User: The target is a DUF4183 domain-containing protein from Bacillales, and the binder is a 66-residue minibinder.

Target sequence: MGHKKQNKIIKKTFIDFLPPSGCPDIYPGRRPAPKPTNVLKTDTSTYYAIAEEGQRIYTNENALNDHGEGVILDPNEASYYNLFINGVMQPHQIYELSSGFLYLKSEDLPLKGSPIILQFVIIKSF

Starting binder: SKSEKLLKRYEKQVKIAFKLLIKKIKKYKKNPDDENAKRSLKLAFKVFIVSVEEYLEQYLKVKRNQ

This is the structural model for those sequences.
Amino acid sequence: MGHKKQNKIIKKTFIDFLPPSGCPDIYPGRRPAPKPTNVLKTDTSTYYAIAEEGQRIYTNENALNDHGEGVILDPNEASYYNLFINGVMQPHQIYELSSGFLYLKSEDLPLKGSPIILQFVIIKSF
Amino acid sequence: SKSEKLLKRYEKQVKIAFKLLIKKIKKYKKNPDDENAKRSLKLAFKVFIVSVEEYLEQYLKVKRNQ
């Protein structure tokens, strides 16, 4: 009984147990406290649609039922957003969006059948 | 024809843009101090105007070819 058994059994080479040097441990091998993480949690909401010929306005009614959240968020309620057409990220200057709709501004519209993906990222505090 | 099919799509798009505009007007009236509602309304109006211009240009193309 007793936790001192862990000190005696150094037969197994766990990578994190026996660095060959630089771990002047005592008794028992106490590790420094883990450093706090600086990674913030995020929520991601993704809208998927399929391009139609000549169509510039995409609404929640254009959402693919089997993909994503089906909702175009208010851009000011997200930390940032990206538009992908055929997997290619689009510059923000060629589209506009607001709650419930996406408007494509470019003269070269997507070919019919092209996947349209609008990703909203919400960075959360702890 | 292709040109007439595109005209029908632009007509549908004008109708969608108008519905969006009405929705944004209603939202703005409920919350006139909401900057997001105001920005959304201004965008919906601009989109509606551009949609109408697009439709008119296509309409004239179709009529010229008839």
């Amino acid at each position: 009984m007793g936790h001192k058994k862990q000190n005696k059994i150094i037969k197994k080479t766990f990578i994190d147990f026996l660095p060959p040097s630089g771990c002047p441990d005592i008794y028992p091998g106490r590790r420094p406290a883990p450093k706090p993480t600086n990674v913030l949690k995020t929520d991601t909401s993704t809208y998927y649609a399929i391009a139609e010929e000549g169509q510039r306005i995409y609404t929640n009614e254009n959402a693919l039922n089997d993909h994503g959240e089906g909702v175009i968020l208010d851009p000011n309620e997200a930390s940032y957003y990206n538009l992908f057409i055929n997997g290619v990220m689009q510059p923000h200057q060629i589209y506009e969006l607001s709650s419930g709709f996406l408007y494509l501004k470019s003269e070269d519209l997507p070919l019919k059948g092209s996947p349209i993906i609008l990703q909203f990222v919400i960075i959360k505090s702890f | 024809s292709k040109s007439e099919k595109l005209l029908k799509r632009y007509e549908k798009q004008v109708k969608i843009a108008f519905k969006l505009l009405i929705k944004k007007i209603k939202k703005y009236k409920k919350n006139p101090d909401d900057e997001n509602a105001k920005r959304s309304l201004k965008l919906a109006f601009k989109v509606f105007i551009v949609s109408v211009e697009e439709y008119l240009e296509q309409y004239l193309k179709v009529k010229r070819n008839q």

Where on the target does it sit?

Reply: The site spans the target's strand residues Ile57, Thr59, Glu96, Leu97, Ser98, Phe101 and Tyr103, the loop from Glu53 to Arg56, and Asp74, Asn76 and Ser99. The binder meets it with two helices, the first contributing positions such as 9, 13, 20 and 24, the second 36, 40, 43, 47 and 54. All structures and outcomes here are computed, not measured.

User: What does I16T+L20I do in round one?

Reply: It scores above the start and becomes the running best. Thr16, like the isoleucine before it, only grazes the target's Ile57 and Thr59, while Ile20 takes over leucine's place against the target's Phe101. The binder's Arg9 gains a salt bridge to target Glu52, and its Lys24 a hydrogen bond to target Ser98. Neither mutation can be credited alone.

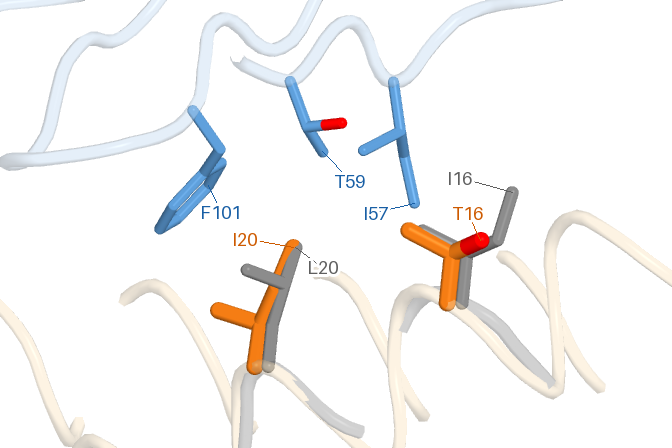
I16T+L20I near the target's Ile57, Thr59 and Phe101, with old side chains gray, new ones orange and target residues blue. The close-ups each come from a single predicted structure, whose polar contacts are dashed; some don't hold up in repeat predictions, and the text doesn't count them.

User: And R9F+E54D?

Reply: That scores far below the running best. Phe9 gives up the salt bridge to the target's Glu52 and rests against its Gln55. The shorter Asp54 still pairs with target Arg56, so suspicion leans toward the greasy ring beside a polar loop.

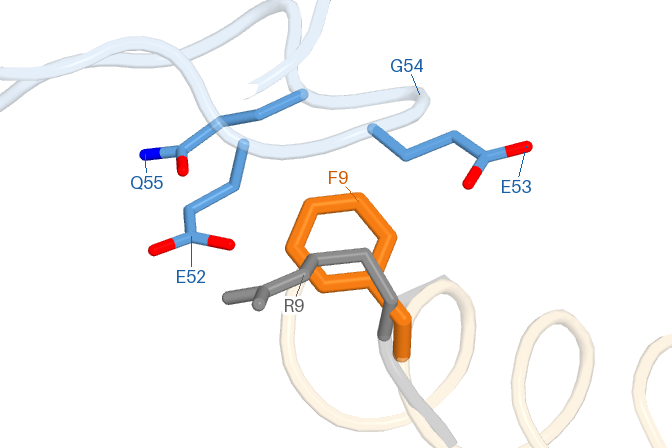
R9F beside the target's loop from Glu52 to Gln55.

User: How does L6A+I20E fare?

Reply: It falls far below, and the binder has no reliable predicted placement. Leu6 only brushed the target, but Ile20 lay against its Phe101. A charge on that hydrophobic patch is the likelier problem.

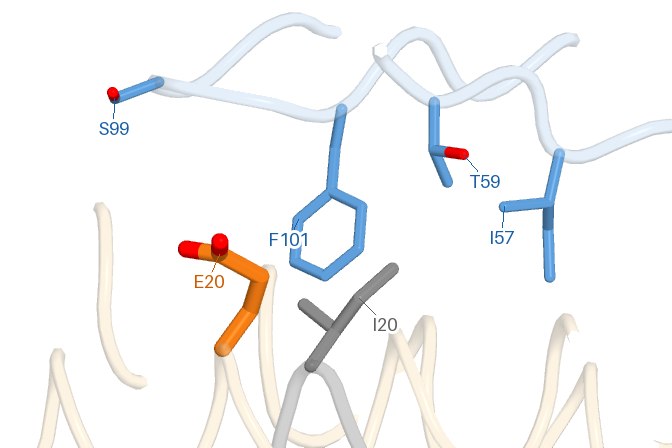
I20E with the target's Ile57, Thr59, Ser99 and Phe101.

User: What about Y10H+E54R?

Reply: It scores level with the running best and is not kept. His10 loses tyrosine's contact with the target's Gly54. The binder's Arg54 lies against target Arg56, putting like charges where a salt bridge was. That bridge is apparently dispensable, at least in this pairing.

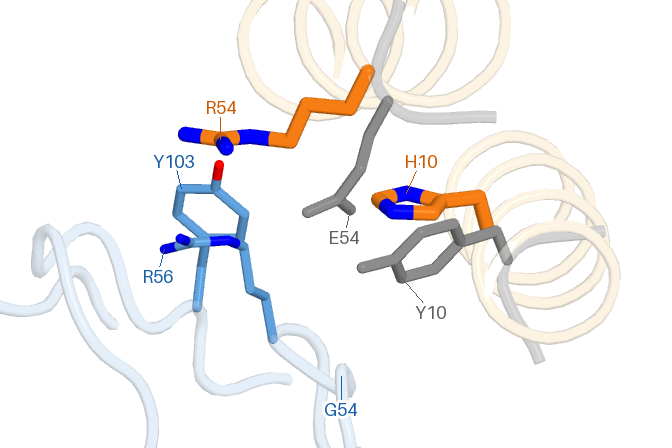
Y10H+E54R near the target's Gly54, Arg56 and Tyr103.

User: Next is A17Y+E54W.

Reply: The pair scores far below, with no dependable docked arrangement. Small Ala17 sat just within reach of the target's Ile57, so tyrosine may not fit, and tryptophan replaces the partner of target Arg56. Either bulky ring could be responsible.

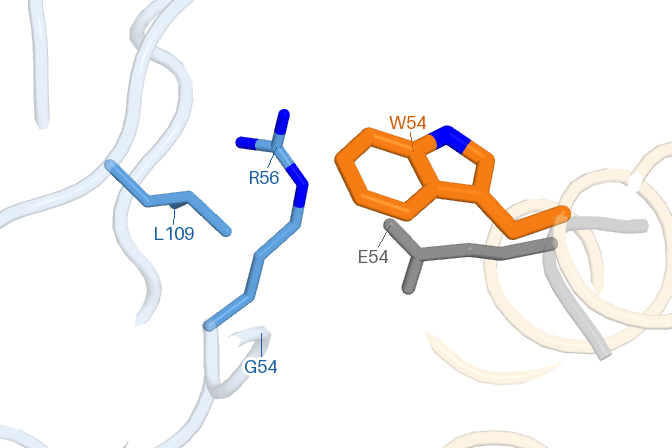
E54W with the target's Gly54, Arg56 and Leu109.

User: What happens with L43Q+E54K?

Reply: This round lands far below the running best. Gln43 keeps leucine's contacts with the target's Glu96 and Phe101 and adds hydrogen bonds to its Glu96, Ser98 and Leu97 backbone. Lys54 brings a like charge up to target Arg56. The new bonds may not repay the cost of burying a polar group beside an aromatic ring.

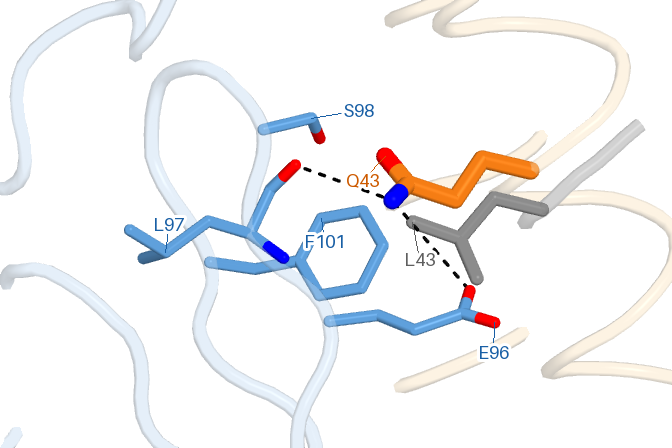
L43Q among the target's Glu96, Leu97, Ser98 and Phe101.

User: And R9M+T16Y?

Reply: It scores far below. Tyr16 reaches further than threonine, touching the target's Thr59 and hydrogen-bonding to its Glu61. Met9 trades the bridge to target Glu52 for contact with the loop's Gly54 and Gln55, again leaving a nonpolar side chain in polar surroundings.

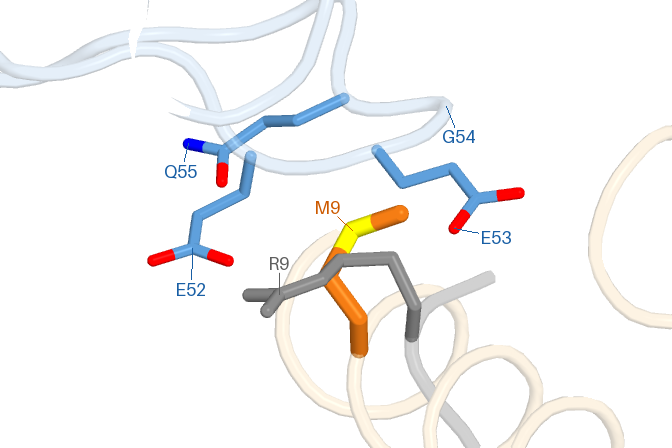
R9M beside the target's Glu52, Glu53, Gly54 and Gln55.

User: How about R9F+N36H?

Reply: This also comes in far below. Phe9 sits on the target's Gly54 and Gln55 with no salt bridge. His36 keeps asparagine's hydrogen bond to target Asn76 but loses the one to Asp74. The recurrence of R9F strengthens the case against it without isolating it.

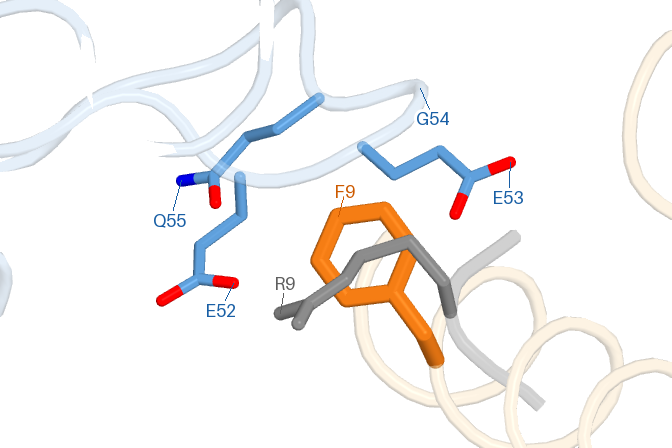
R9F with the target's residues Glu52 through Gln55.

User: What does L6N+V50Y give?

Reply: It scores about even, so the running best stands. Tyr50 settles against the target's Tyr103, which valine hardly reached, while Asn6 loses leucine's faint contact with the loop. The binder's Arg9 also loses its bridge to target Glu52, so gains and losses may cancel.

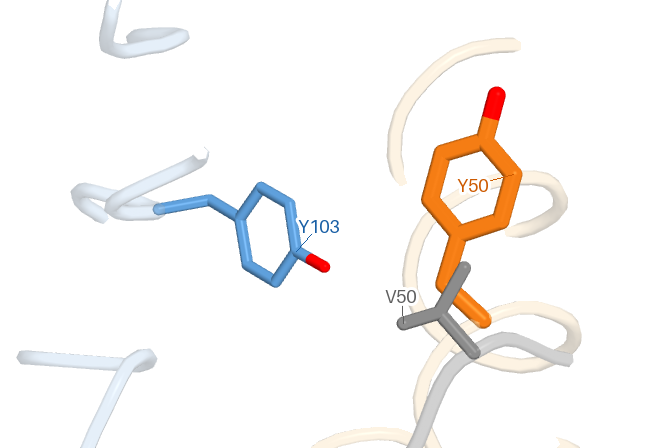
V50Y next to the target's Tyr103.

User: And L6Q+E54N?

Reply: That drops far below. Gln6 only skims the target's Glu53, and Asn54 lets go of its Arg56. The binder's Gln13 also loses a hydrogen bond to that arginine's backbone, and its Lys24 leaves target Phe101. Since Arg54 was tolerated, these wider shifts may matter more than the missing bridge.

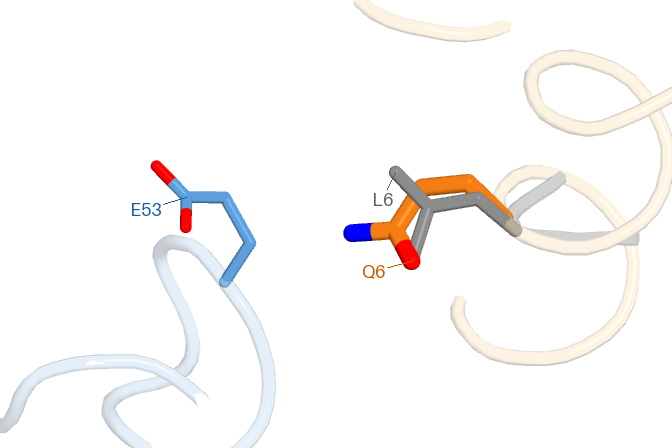
L6Q near the target's Glu53, with the old binder laid onto the new pose.

User: What about R9M+L43N?

Reply: It scores far below the running best. Met9 again lacks the bridge to target Glu52. Asn43, smaller and more polar than leucine, loses the target's Phe101 and scarcely reaches its Glu96. The binder's Lys24 slips off Phe101 too, probably leaving that ring poorly covered.

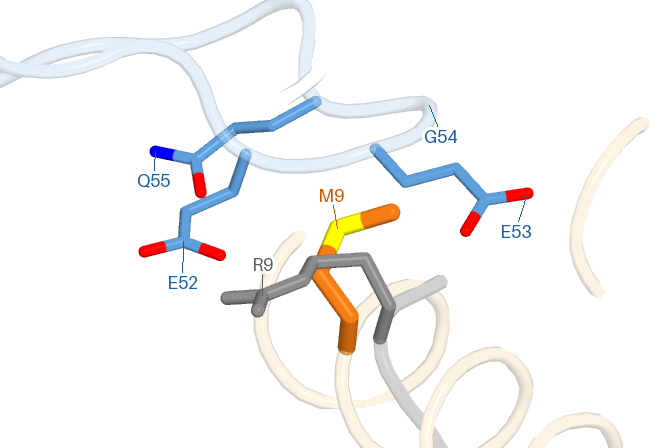
R9M by the target's loop from Glu52 to Gln55.

User: How does L6Y+K24Q do?

Reply: It scores below. Tyr6 finds no lasting contact. Lys24 lay along the target's Phe101 and hydrogen-bonded to its Ser98 and Ser99 backbone, whereas Gln24 hardly reaches that patch. Lysine's long carbon chain and charged tip seem to suit it better.

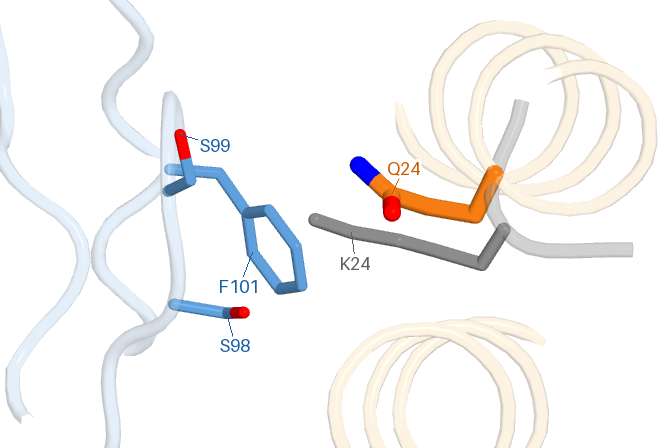
K24Q with the target's Ser98, Ser99 and Phe101.

User: And K2R+R9Q?

Reply: This scores above and becomes the running best. Arg2 keeps lysine's salt bridge to the target's Glu53. Gln9 swaps the bridge to target Glu52 for a hydrogen bond to Gln55, which the binder's Gln13 now touches too. Position 9 may therefore need polarity more than charge, though the two mutations share the credit.

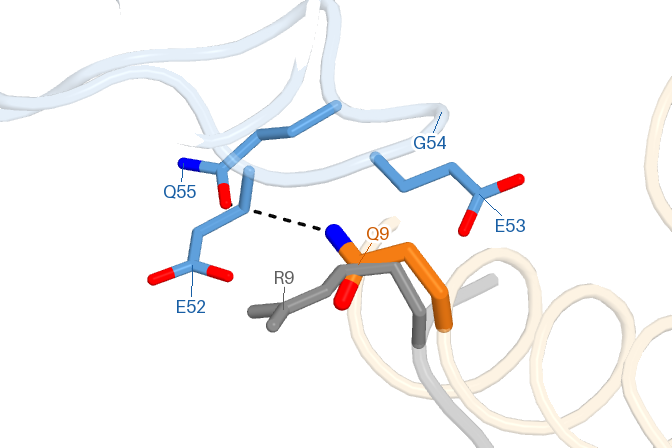
R9Q beside the target's Glu52, Glu53, Gly54 and Gln55.

User: What comes of R2H+V47L?

Reply: It scores below the new running best. His2 hydrogen-bonds to the target's Glu53 in place of a salt bridge. Leu47 keeps valine's contacts with target Ile57 and Tyr103 and adds Phe101. The lost charge pairing or some crowding could explain the drop.

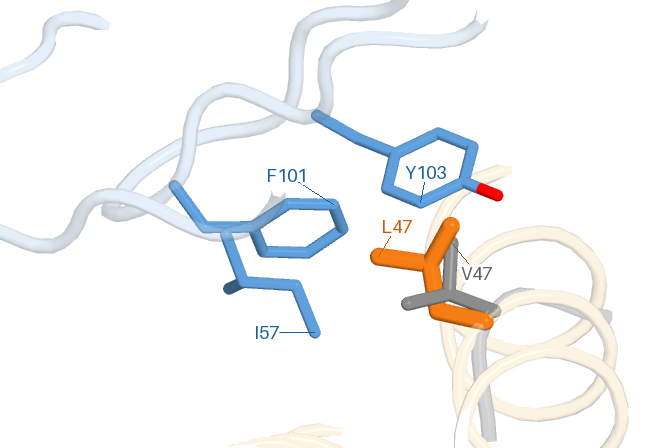
V47L among the target's Ile57, Phe101 and Tyr103.

User: And Q9R+L43I?

Reply: That ends up below as well. Arg9 restores the bridge to the target's Glu52 while still hydrogen-bonding to its Gln55, and Ile43 touches the same target residues as leucine. The binder's Gln13 stops resting against target Ile57, but the contacts offer no clear explanation.

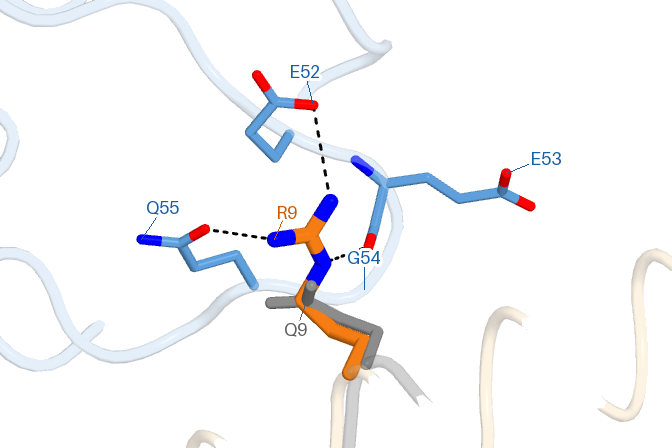
Q9R with the target's loop from Glu52 to Gln55.

User: What does K19R+D34S do?

Reply: It scores about the same and is not carried forward. Neither binder position holds a lasting contact with the target, before or after.

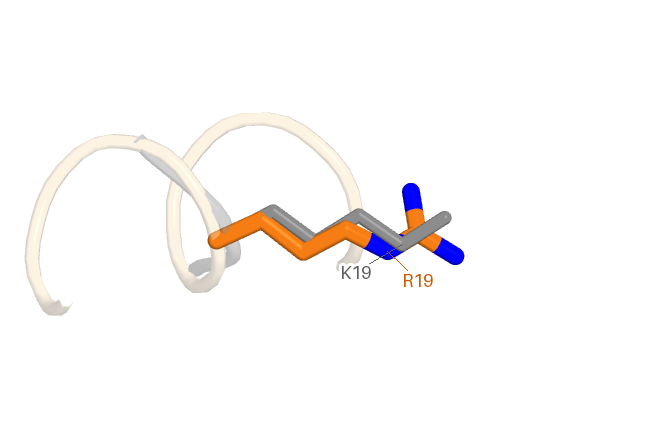
K19R, with no target residue close enough to be drawn.

User: How about K5R+K19R?

Reply: It scores level, leaving the running best in place. Neither lysine engaged the target, while Arg5 forms a salt bridge to its Glu53 and Arg19 brushes its Glu61. The binder's Arg2 already pairs with Glu53, so another partner may add little.

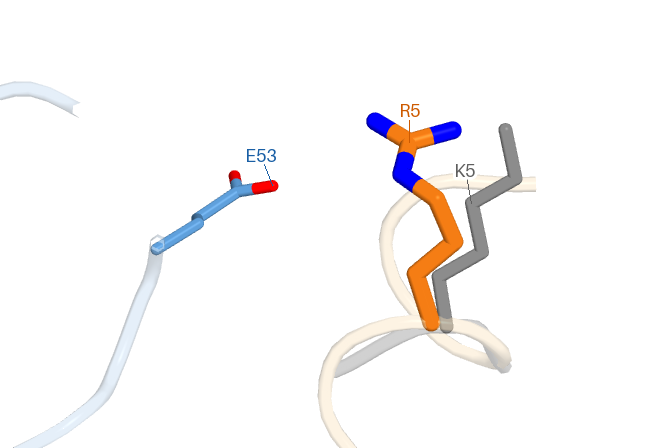
K5R near the target's Glu53.

User: And S51D+E54K?

Reply: It scores far below, with no trustworthy placement for the binder. Ser51 lay at the edge of the target's Ile57, so aspartate may put a charge against a hydrophobic surface. Lys54 also removes the bridge to target Arg56.

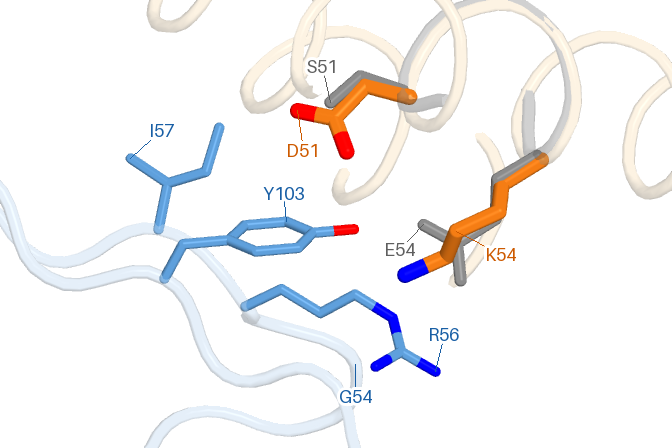
S51D+E54K near the target's Gly54, Arg56, Ile57 and Tyr103, with the variant laid onto the earlier design's pose.

User: Which design is best overall?

Reply: The one carrying K2R+R9Q+I16T+L20I, which scores far above the start and has a confidently predicted interface.

Final binder: SRSEKLLKQYEKQVKTAFKILIKKIKKYKKNPDDENAKRSLKLAFKVFIVSVEEYLEQYLKVKRNQ

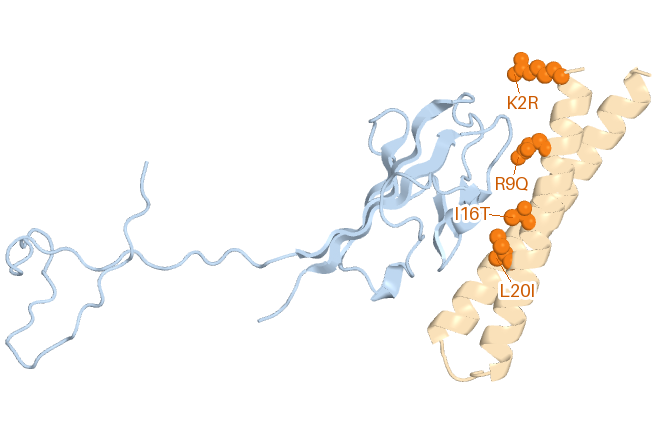
The final complex, with the target pale blue, the binder pale orange and side chains that differ from the start as orange spheres.

User: So what does this target want from a binder?

Reply: The predictions favor a hydrophobic center, with the binder's Ile20 and Leu43 against target Phe101 and its Val47 against target Ile57 and Tyr103. Around it, the best design hydrogen-bonds Gln13 to the target's Arg56 and Ile57 backbone, Lys24 and Ser40 to target Ser98, and Asn36 to target Asp74 and Asn76. Along the target's loop, the predictions favor a positive residue at binder position 2 for Glu53 and a polar one at 9 for Gln55. Glutamate at binder position 54, facing target Arg56, is the safer choice, although arginine holds level in one pairing.

They disfavor nonpolar residues at binder position 9, polar or charged ones at 20 and 43, and a shorter side chain at 24, and possibly bulk at 17 or charge at 51. Every round changes two residues, so each of these preferences is an inference.